Fitting a nanobody to a bacterial CRM domain

The site on this target, a CRM domain-containing protein from Bacilli, poses a mixed chemical problem. Hydrophobic side chains lie among amides, charges and exposed backbone, so a binder must cover the greasy parts while compensating any polar group it cuts off from water. All structures and outcomes here come from a structural model, and are plausible predictions that no experiment has checked.

Target sequence: MLTGKQKRHLRALAHHLDPVFQVGKGGSNEHLIRHINEAIEKRELLKVSVLNNCMEEPRDIAAELAEGTDADIVQVIGKTIVLYKESKDHKTIELP

Starting nanobody: QVQLVESGGGLVQPGGSLRLSCAASGFDFEEKAMNWVRQPPGKGLEWVSGISAFEGYTTYADSVEGRFTIIRDNDKKMVYLQMTSLKTEDTAVYYCARYGGYGGDEGFKHEGQGTQVTVSS

Structure prediction before any mutation:
């Protein structure tokens, strides 16, 4: 569970990141979650964009993705979701 | 500096096919989601298709699903849009786009001149 200080740190790091995944009409699914799992292990922190054709709310998508990847939700603003998971093999982010 | 150069457009008859290309440079291409957007005559931009970073989770607008295929080649820094069963409503200037970043009204920014696709009898 991330602290408020840790979330503020991660949000600052994430500010300049571009989304690496996009969620469309089908919402979240196992295929997307598997790809996020692979990416987040290398990156620890990444953004996901929810496209306009996705009928689910970004917060609901964020909850589904976080649950499926065992990641923490750092931020949900508009159509953008920020996820964090400490890497086992590629740790690069130091949390306060 | 970022450059996106679209090509492959042309005049085709309904039912025809075209393959659009987008050459990218000036950014870490493999690490970015890439998209095709289009601008029909007299209308604003509409999203067509997207492909995520890395190995390419793909998404499509309802109007093109089953007819268009987005492909990326990370080694060549290229994005393609294979279009089949073209319809007159597919007439537009097509742009490739990076996701435009966090917090904007539009998630997509195009930087190239685009390539004209005209579907007409």
């Amino acid at each position: 569970m991330l602290t408020g200080k840790q979330k503020r740190h991660l949000r600052a790091l994430a500010h300049h990141l571009d989304p690496v995944f996009q969620v469309g009409k089908g919402g979240s699914n196992e295929h997307l979650i598997r790809h996020i799992n692979e990416a987040i292990e290398k990156r620890e922190l990444l953004k996901v964009s929810v496209l306009n054709n996705c009928m689910e709310e970004p917060r609901d998508i964020a909850a589904e993705l976080a649950e499926g990847t065992d990641a923490d939700i750092v931020q949900v603003i508009g159509k953008t979701i920020v996820l964090y998971k400490e890497s086992k093999d590629h740790k690069t982010i130091e949390l306060p | 500096q970022v450059q996106l150069v679209e090509s492959g457009g042309g005049l085709v008859q309904p039912g025809g096919s075209l393959r659009l290309s987008c050459a990218a440079s000036g950014f870490d291409f493999e690490e970015k989601a890439m998209n095709w957007v289009r601008q029909p005559p007299g209308k604003g931009l509409e999203w067509v298709s997207g492909i995520s970073a890395f190995e390419g989770y793909t998404t499509y607008a309802d109007s093109v699903e089953g007819r268009f295929t987005i492909i990326r080649d990370n080694d060549k820094k290229m994005v393609y849009l294979q279009m089949t069963s073209l319809k007159t409503e597919d007439t537009a200037v097509y742009y490739c786009a990076r996701y435009g970043g966090y917090g904007g009204d539009e998630g997509f920014k195009h930087e190239g001149q685009g390539t004209q696709v005209t579907v007409s009898s």

Numbering runs sequentially along each chain and follows no antibody scheme. Residues belong to the nanobody unless marked as the target's. Each variant is built on, and compared with, the best design so far, called the incumbent.

Q: Is the variant with aspartate in place of Asn35 predicted to bind better than the incumbent, worse, or the same?

A: Worse. Asn35 hydrogen-bonds to Gln22, on a target strand, whereas the variant has no reliable bound structure. Aspartate is similar in size to asparagine, but trades a hydrogen-bond donor for a negative charge, which is probably costly to bury here. Asn35 stays.

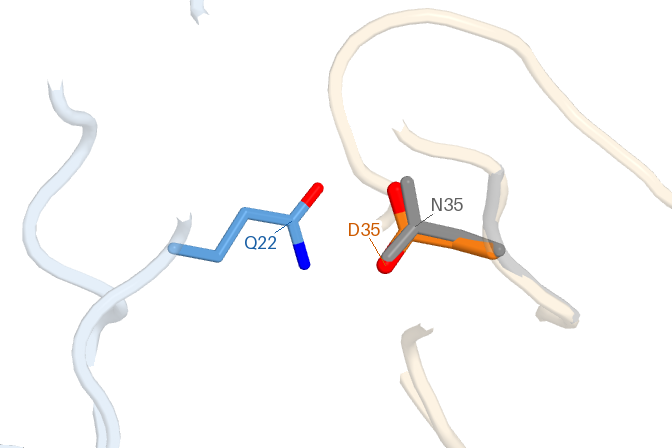
Aspartate in place of Asn35, overlaid on the earlier pose, with the old side chain gray, the new one orange and target Gln22 blue. The close-ups each come from a single predicted structure, whose polar contacts are dashed; the text follows the consensus of the predictions, so the two can differ.

Q: Does threonine in place of Gly101 improve predicted binding over the incumbent?

A: No, it is on a par. The nanobody shifts on the target, but neither residue makes a lasting contact from this spot in the third binding loop, CDR3. The added hydroxyl and methyl apparently find no partner, and the change is set aside.

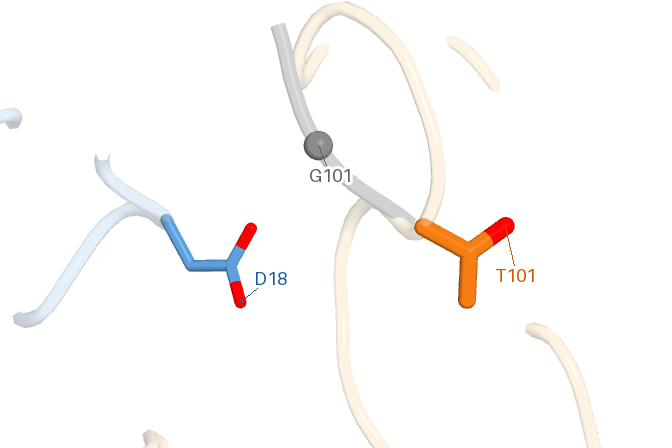
Threonine in place of Gly101, with target Asp18.

Q: Do aspartate in place of Ser52 and arginine in place of Tyr99 reduce the expected affinity?

A: Yes, they reduce it. Ser52, in CDR2, rests against target Phe21, and Tyr99 lies on target Pro19 and Ser49. The variant cannot be placed with confidence. Both changes put charge where a neutral residue packs, which may be the trouble, but their effects cannot be separated. Neither is kept.

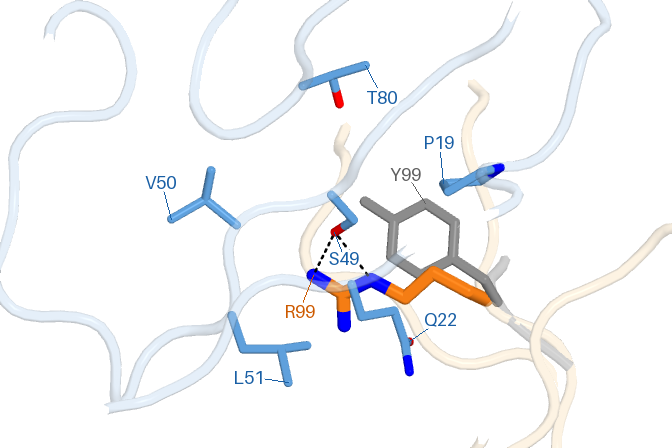
Arginine in place of Tyr99, with target residues including Pro19, Gln22 and Ser49.

Q: With tyrosine in place of Lys32 and glycine in place of Ser52, is modelled binding better, worse, or the same?

A: Worse. Lys32 forms a salt bridge with target Asp18, which tyrosine cannot reproduce, and glycine has no side chain to lay against target Phe21. Either loss could matter, though no dependable structure emerges to tell which. The starting design remains the incumbent.

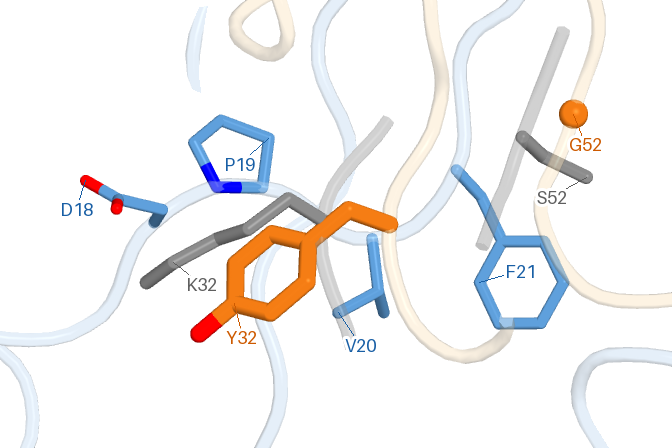
Tyrosine in place of Lys32 and glycine in place of Ser52, with target Asp18, Pro19, Val20 and Phe21.

Q: Does the version with histidine in place of Gly101 and valine in place of Glu106 have improved predicted binding?

A: Yes, it improves. Neither original residue holds a steady contact, but His101 hydrogen-bonds to target Asp18 and Val106 settles against target Pro19, whose ring suits a small hydrophobic partner. The nanobody also shifts: Thr59 meets target Leu51, Tyr60 makes a backbone hydrogen bond with target Asn53, and Tyr99 bonds to target Gln22. This variant alone cannot divide the credit, and both changes enter the new incumbent.

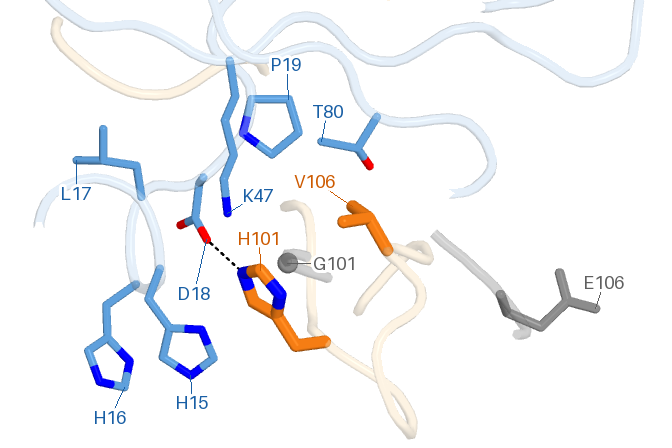
Histidine in place of Gly101 and valine in place of Glu106, with target residues including Asp18 and Pro19.

Q: Does phenylalanine in place of Ser52 reduce the computed affinity?

A: Yes, sharply. The small serine sits directly against target Phe21, and with phenylalanine no convincing bound arrangement is found. Two aromatic rings can pack well given room, but here the added bulk probably holds CDR2 away from the target strand. Ser52 stays.

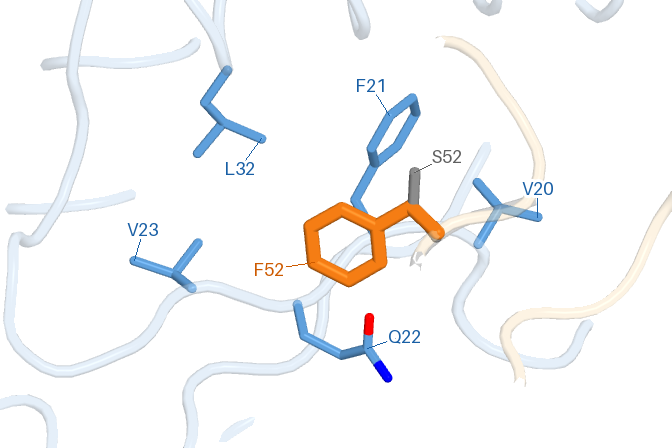
Phenylalanine in place of Ser52, overlaid on the earlier pose, with target residues including Phe21, Gln22 and Leu32.

Q: Is isoleucine in place of Ala33 predicted to be better for binding than the incumbent, worse, or the same?

A: Far better. From CDR1, Ala33 reaches only target Val20, while Ile33 lies along target Pro19, Val20, Phe21 and Gln22. The branched hydrocarbon seems to fill space that a methyl leaves empty, burying surface without adding a polar group in need of a partner.

Nearby, Ser52 gains a hydrogen bond to the backbone of target Gln22, and Phe54 reaches target Val20. Tyr99 leaves target Gln22 to bond with target Ser49, and Tyr60 loses its bond to target Asn53. Ile33 is carried forward.

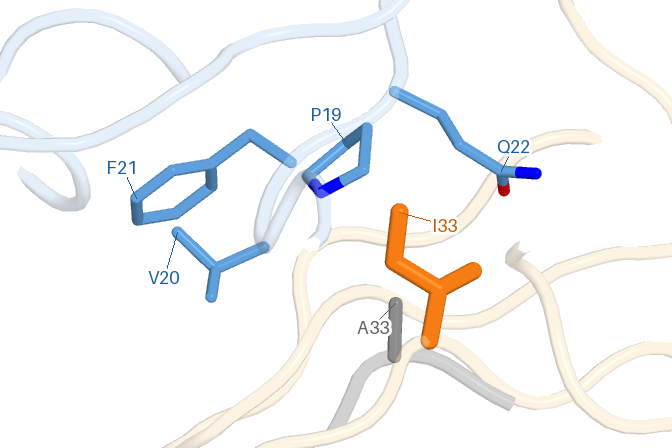
Isoleucine in place of Ala33, with target Pro19, Val20, Phe21 and Gln22.

Q: Compared with the incumbent, does glycine in place of Glu30 improve modelled binding?

A: No, it is about level. Neither residue engages the target steadily, so removing this CDR1 carboxylate appears to take nothing from the interface. The incumbent keeps Glu30.

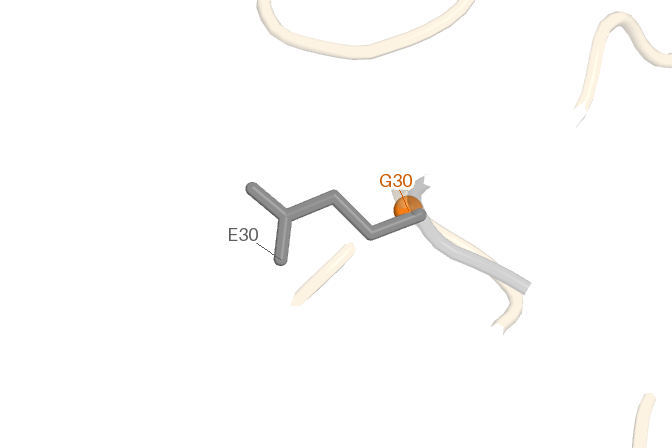
Glycine in place of Glu30, with no target residue near enough to draw.

Q: Do aspartate in place of Ser52 and histidine in place of Tyr57 lower the predicted affinity?

A: Yes, by a wide margin. Tyr57 hydrogen-bonds to target Asn29 and spreads across His31, Leu32 and His35 on a target helix. The smaller histidine keeps the bond, but of those three touches only target Leu32. Asp52 preserves serine's contacts with target Phe21 and the backbone of target Gln22, yet Asn35 and Thr59 both lose their bonds to that glutamine. Thinner coverage of the helix and a partly buried charge are both plausible causes, and neither change is kept.

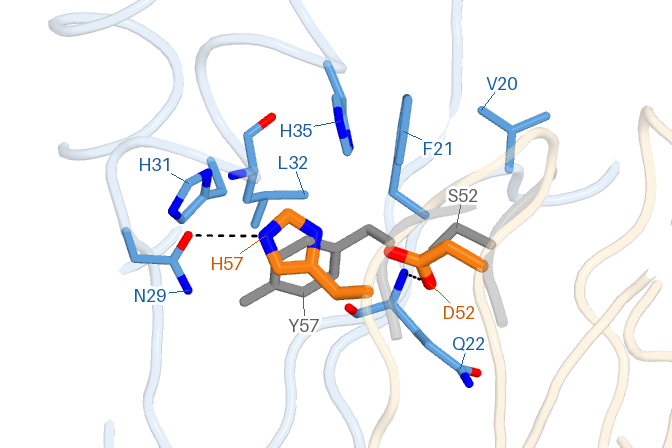
Histidine in place of Tyr57 and aspartate in place of Ser52, with target residues including Phe21, Gln22, Asn29 and Leu32.

Q: Is the variant with tryptophan in place of Ala53 expected to bind better, worse, or the same?

A: Worse. Ala53 touches target Val20 and pairs with it backbone to backbone. Tryptophan still touches that valine, reaches target Arg43 and bonds to the backbone of target Pro19, but the original pairing is gone. Target Arg43 also loses its salt bridge with Glu31 and its contact with Phe54, which now meets target Phe21 and Glu38. Ser52 moves its bond from the backbone of target Gln22 to that of target Val20. The indole seems to win its contacts by displacing better ones, so Ala53 stays.

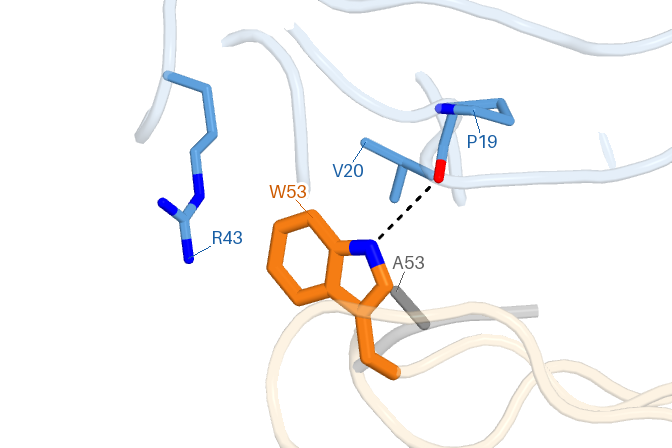
Tryptophan in place of Ala53, with target Pro19, Val20 and Arg43.

Q: Does glutamate in place of Asp105 give improved computed binding?

A: No, it is comparable. Asp105 hydrogen-bonds to target Asn52, while the longer glutamate finds no stable partner. His101 gains a backbone hydrogen bond with target Asp18, so either the two effects offset each other or the lost bond is worth little. Asp105 is retained.

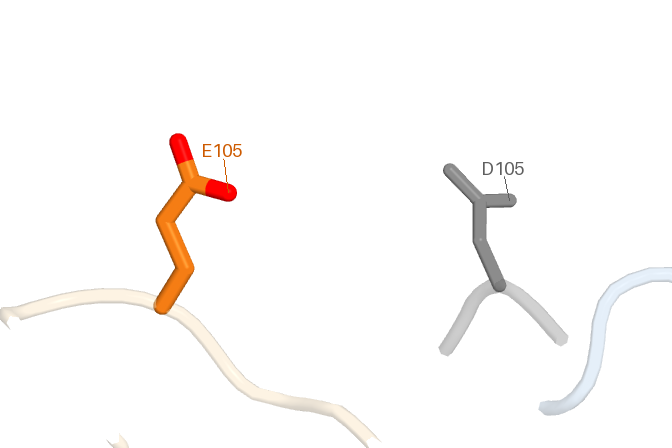
Glutamate in place of Asp105, with the earlier nanobody overlaid on the new pose and no target residue near enough to draw.

Q: Does threonine in place of Tyr99 reduce the predicted affinity?

A: No, it leaves it much as it is. Tyrosine's packing and hydrogen bond with target Ser49 give way to a threonine bond with target Gln22, which loses its bond from Thr59. Phe54 also meets target Phe21, and Tyr60 regains its backbone bond with target Asn53. The ring looks dispensable when other contacts compensate, but without a gain the incumbent stands.

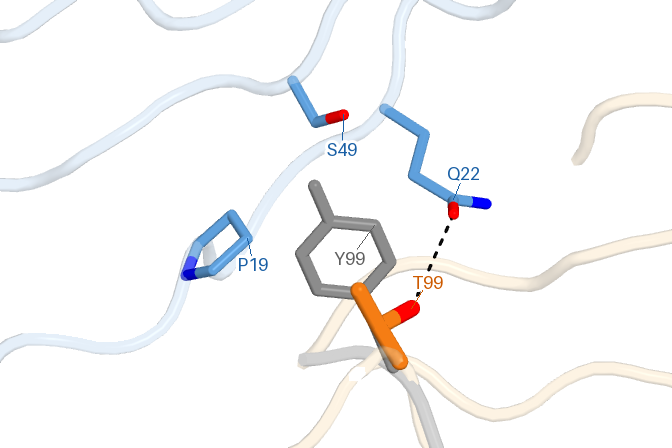
Threonine in place of Tyr99, with target Pro19, Gln22 and Ser49.

Q: With tyrosine in place of Lys32 and arginine in place of Asn35, is predicted binding better, worse, or the same?

A: Far worse. The incumbent uses these positions for a salt bridge with target Asp18 and a hydrogen bond with target Gln22, and the variant yields no trustworthy complex. Tyrosine removes a paired charge, while arginine puts a long, charged side chain where a compact amide fits. Either may contribute, and both are dropped.

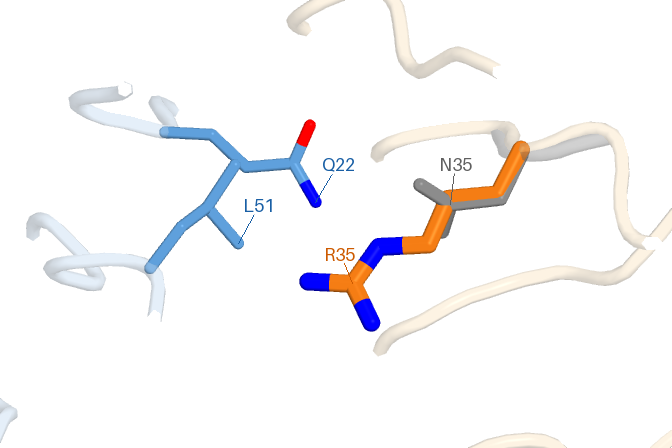
Arginine in place of Asn35, overlaid on the earlier pose, with target Gln22 and Leu51.

Q: Does threonine in place of Gly56 improve expected binding over the incumbent?

A: No, it declines steeply. Both residues merely graze target His35, so their own contacts do not explain the loss. Around them, Glu55 comes against that histidine, Ser52 loses its bond to the backbone of target Gln22, and Phe54 leaves target Ala39. Glycine allows backbone angles that threonine resists, so the change may distort the CDR2 turn. Gly56 stays.

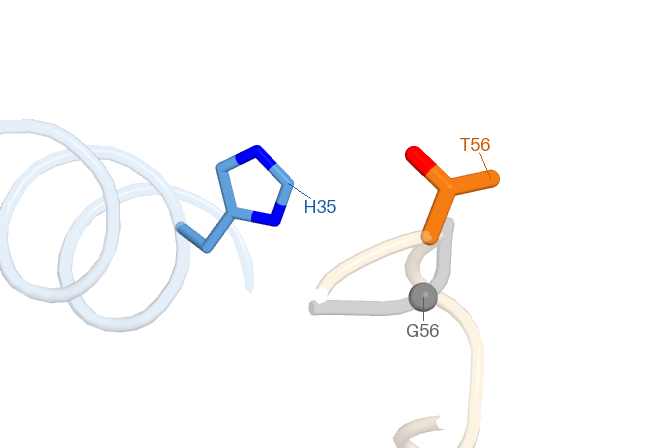
Threonine in place of Gly56, with target His35.

Q: Do leucine in place of Phe54 and serine in place of Tyr99 reduce the modelled affinity?

A: Yes, they reduce it. Phe54 nestles among target Val20, Ala39 and Arg43, whereas leucine only brushes the arginine. Ser99 loses tyrosine's hold on target Ser49 and finds no replacement. The tolerance for threonine at 99 casts suspicion on leucine, but threonine makes a bond that serine lacks, so the blame remains unsettled. The incumbent stands.

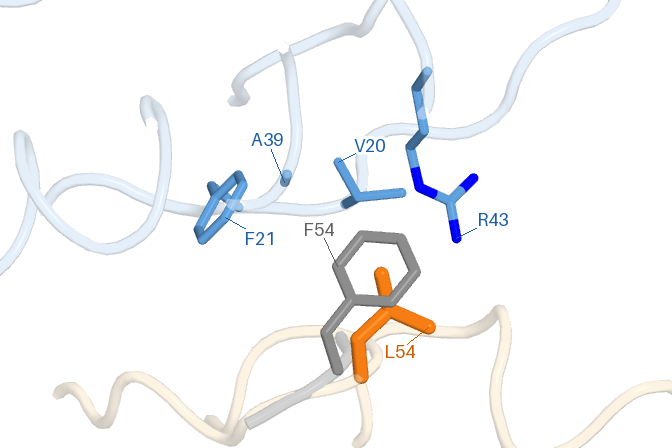
Leucine in place of Phe54, with target Val20, Phe21, Ala39 and Arg43.

Q: Is the variant with alanine in place of Gly50 predicted to bind better, worse, or the same?

A: Better. Gly50 hardly reaches target Gln22, while alanine's methyl fits against it, probably closing a small gap. Ser52 and Tyr57 now use their backbones to hydrogen-bond with that glutamine. The gain comes despite the loss of its earlier bonds from Asn35 and the Ser52 side chain, and of the contact between Thr59 and target Leu51. Ala50 joins the incumbent.

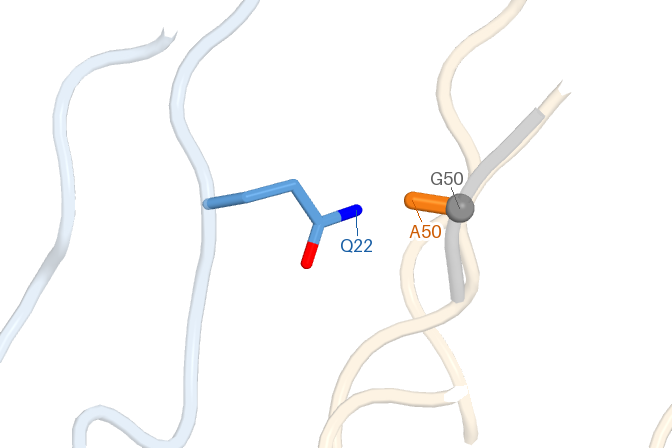
Alanine in place of Gly50, with target Gln22.

Q: Does the version with threonine in place of His101 have improved computed binding?

A: No, it is on a par. In this incumbent His101 only skims target Pro19 and Thr80, and threonine only skims target Asp18. Threonine has now matched both glycine and histidine here, which suggests, without proving, that Val106 matters more in the earlier paired change. His101 stays.

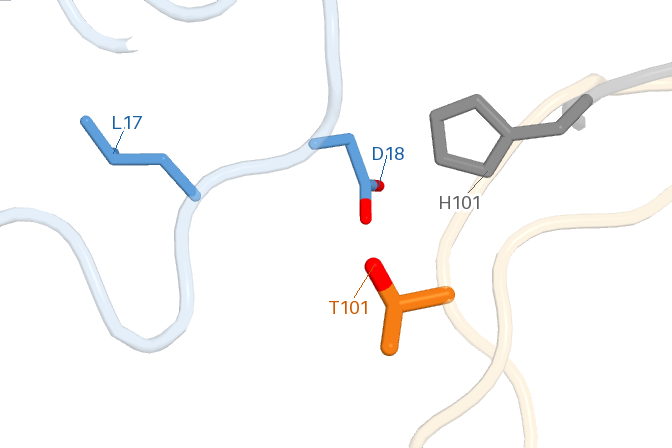
Threonine in place of His101, with the earlier nanobody overlaid on the new pose beside target Leu17 and Asp18.

Q: Does serine in place of Phe54 reduce the predicted affinity?

A: Yes, greatly. Serine touches target Phe21 but gives up the ring's contacts with target Val20, Ala39 and Arg43. A new backbone bond between Glu55 and target His35, and new packing of Tyr57 against target Phe21, do not make up the difference. This single change suggests that the patch between the target's loop and helix needs a broad hydrophobic cover. Phe54 stays.

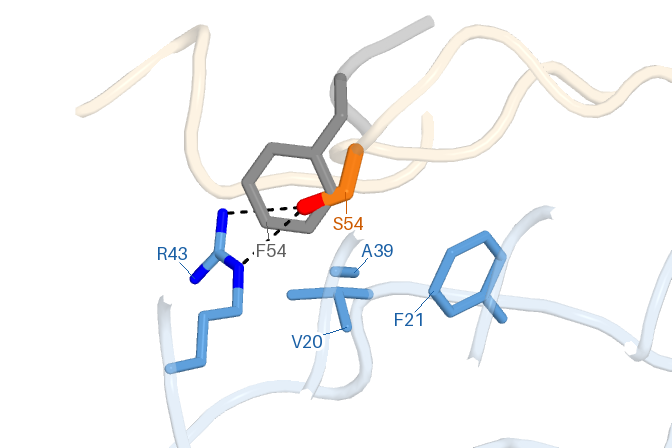
Serine in place of Phe54, with target Val20, Phe21, Ala39 and Arg43.

The best design overall has isoleucine in place of Ala33, alanine in place of Gly50, histidine in place of Gly101 and valine in place of Glu106. It is predicted to bind far better than the start, and its interface is modelled with confidence.

Final sequence: QVQLVESGGGLVQPGGSLRLSCAASGFDFEEKIMNWVRQPPGKGLEWVSAISAFEGYTTYADSVEGRFTIIRDNDKKMVYLQMTSLKTEDTAVYYCARYGHYGGDVGFKHEGQGTQVTVSS

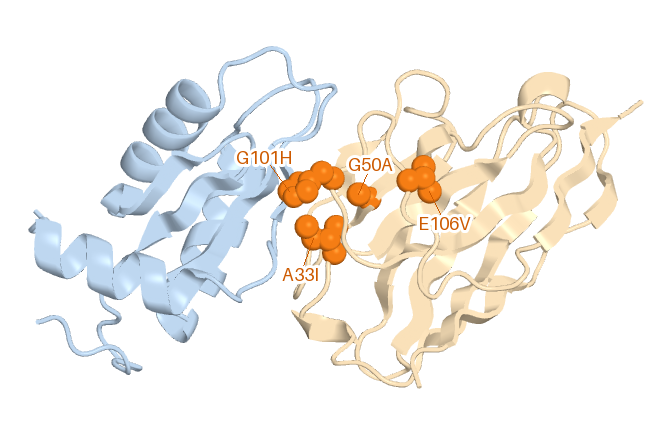
The whole final complex, with the target pale blue, the nanobody pale orange and the side chains that differ from the start as orange spheres.

For this target, the predictions favor close hydrophobic packing along its stretch from Pro19 to Gln22: a branched side chain at nanobody position 33, a methyl at 50 and, less certainly, valine at 106. They favor aromatic rings toward the helical surface, with Phe54 against target Val20, Ala39 and Arg43, and probably Tyr57 across target His31, Leu32 and His35. Between these anchors they prefer small residues, Ser52, Ala53 and Gly56, which appear to let CDR2 form backbone hydrogen bonds with the target.

The favored design also pairs Glu31, Lys32 and Asp62 with target Arg43, Asp18 and Lys25, respectively, and sets Trp47 on target Leu51 and Thr59 on target Gln22, though no variant isolates their worth. Positions 30, 99, 101 and 105 each tolerate at least one substitution. The predictions argue against charge at 35, bulk at 52 or 53, branching at 56 and loss of the ring at 54.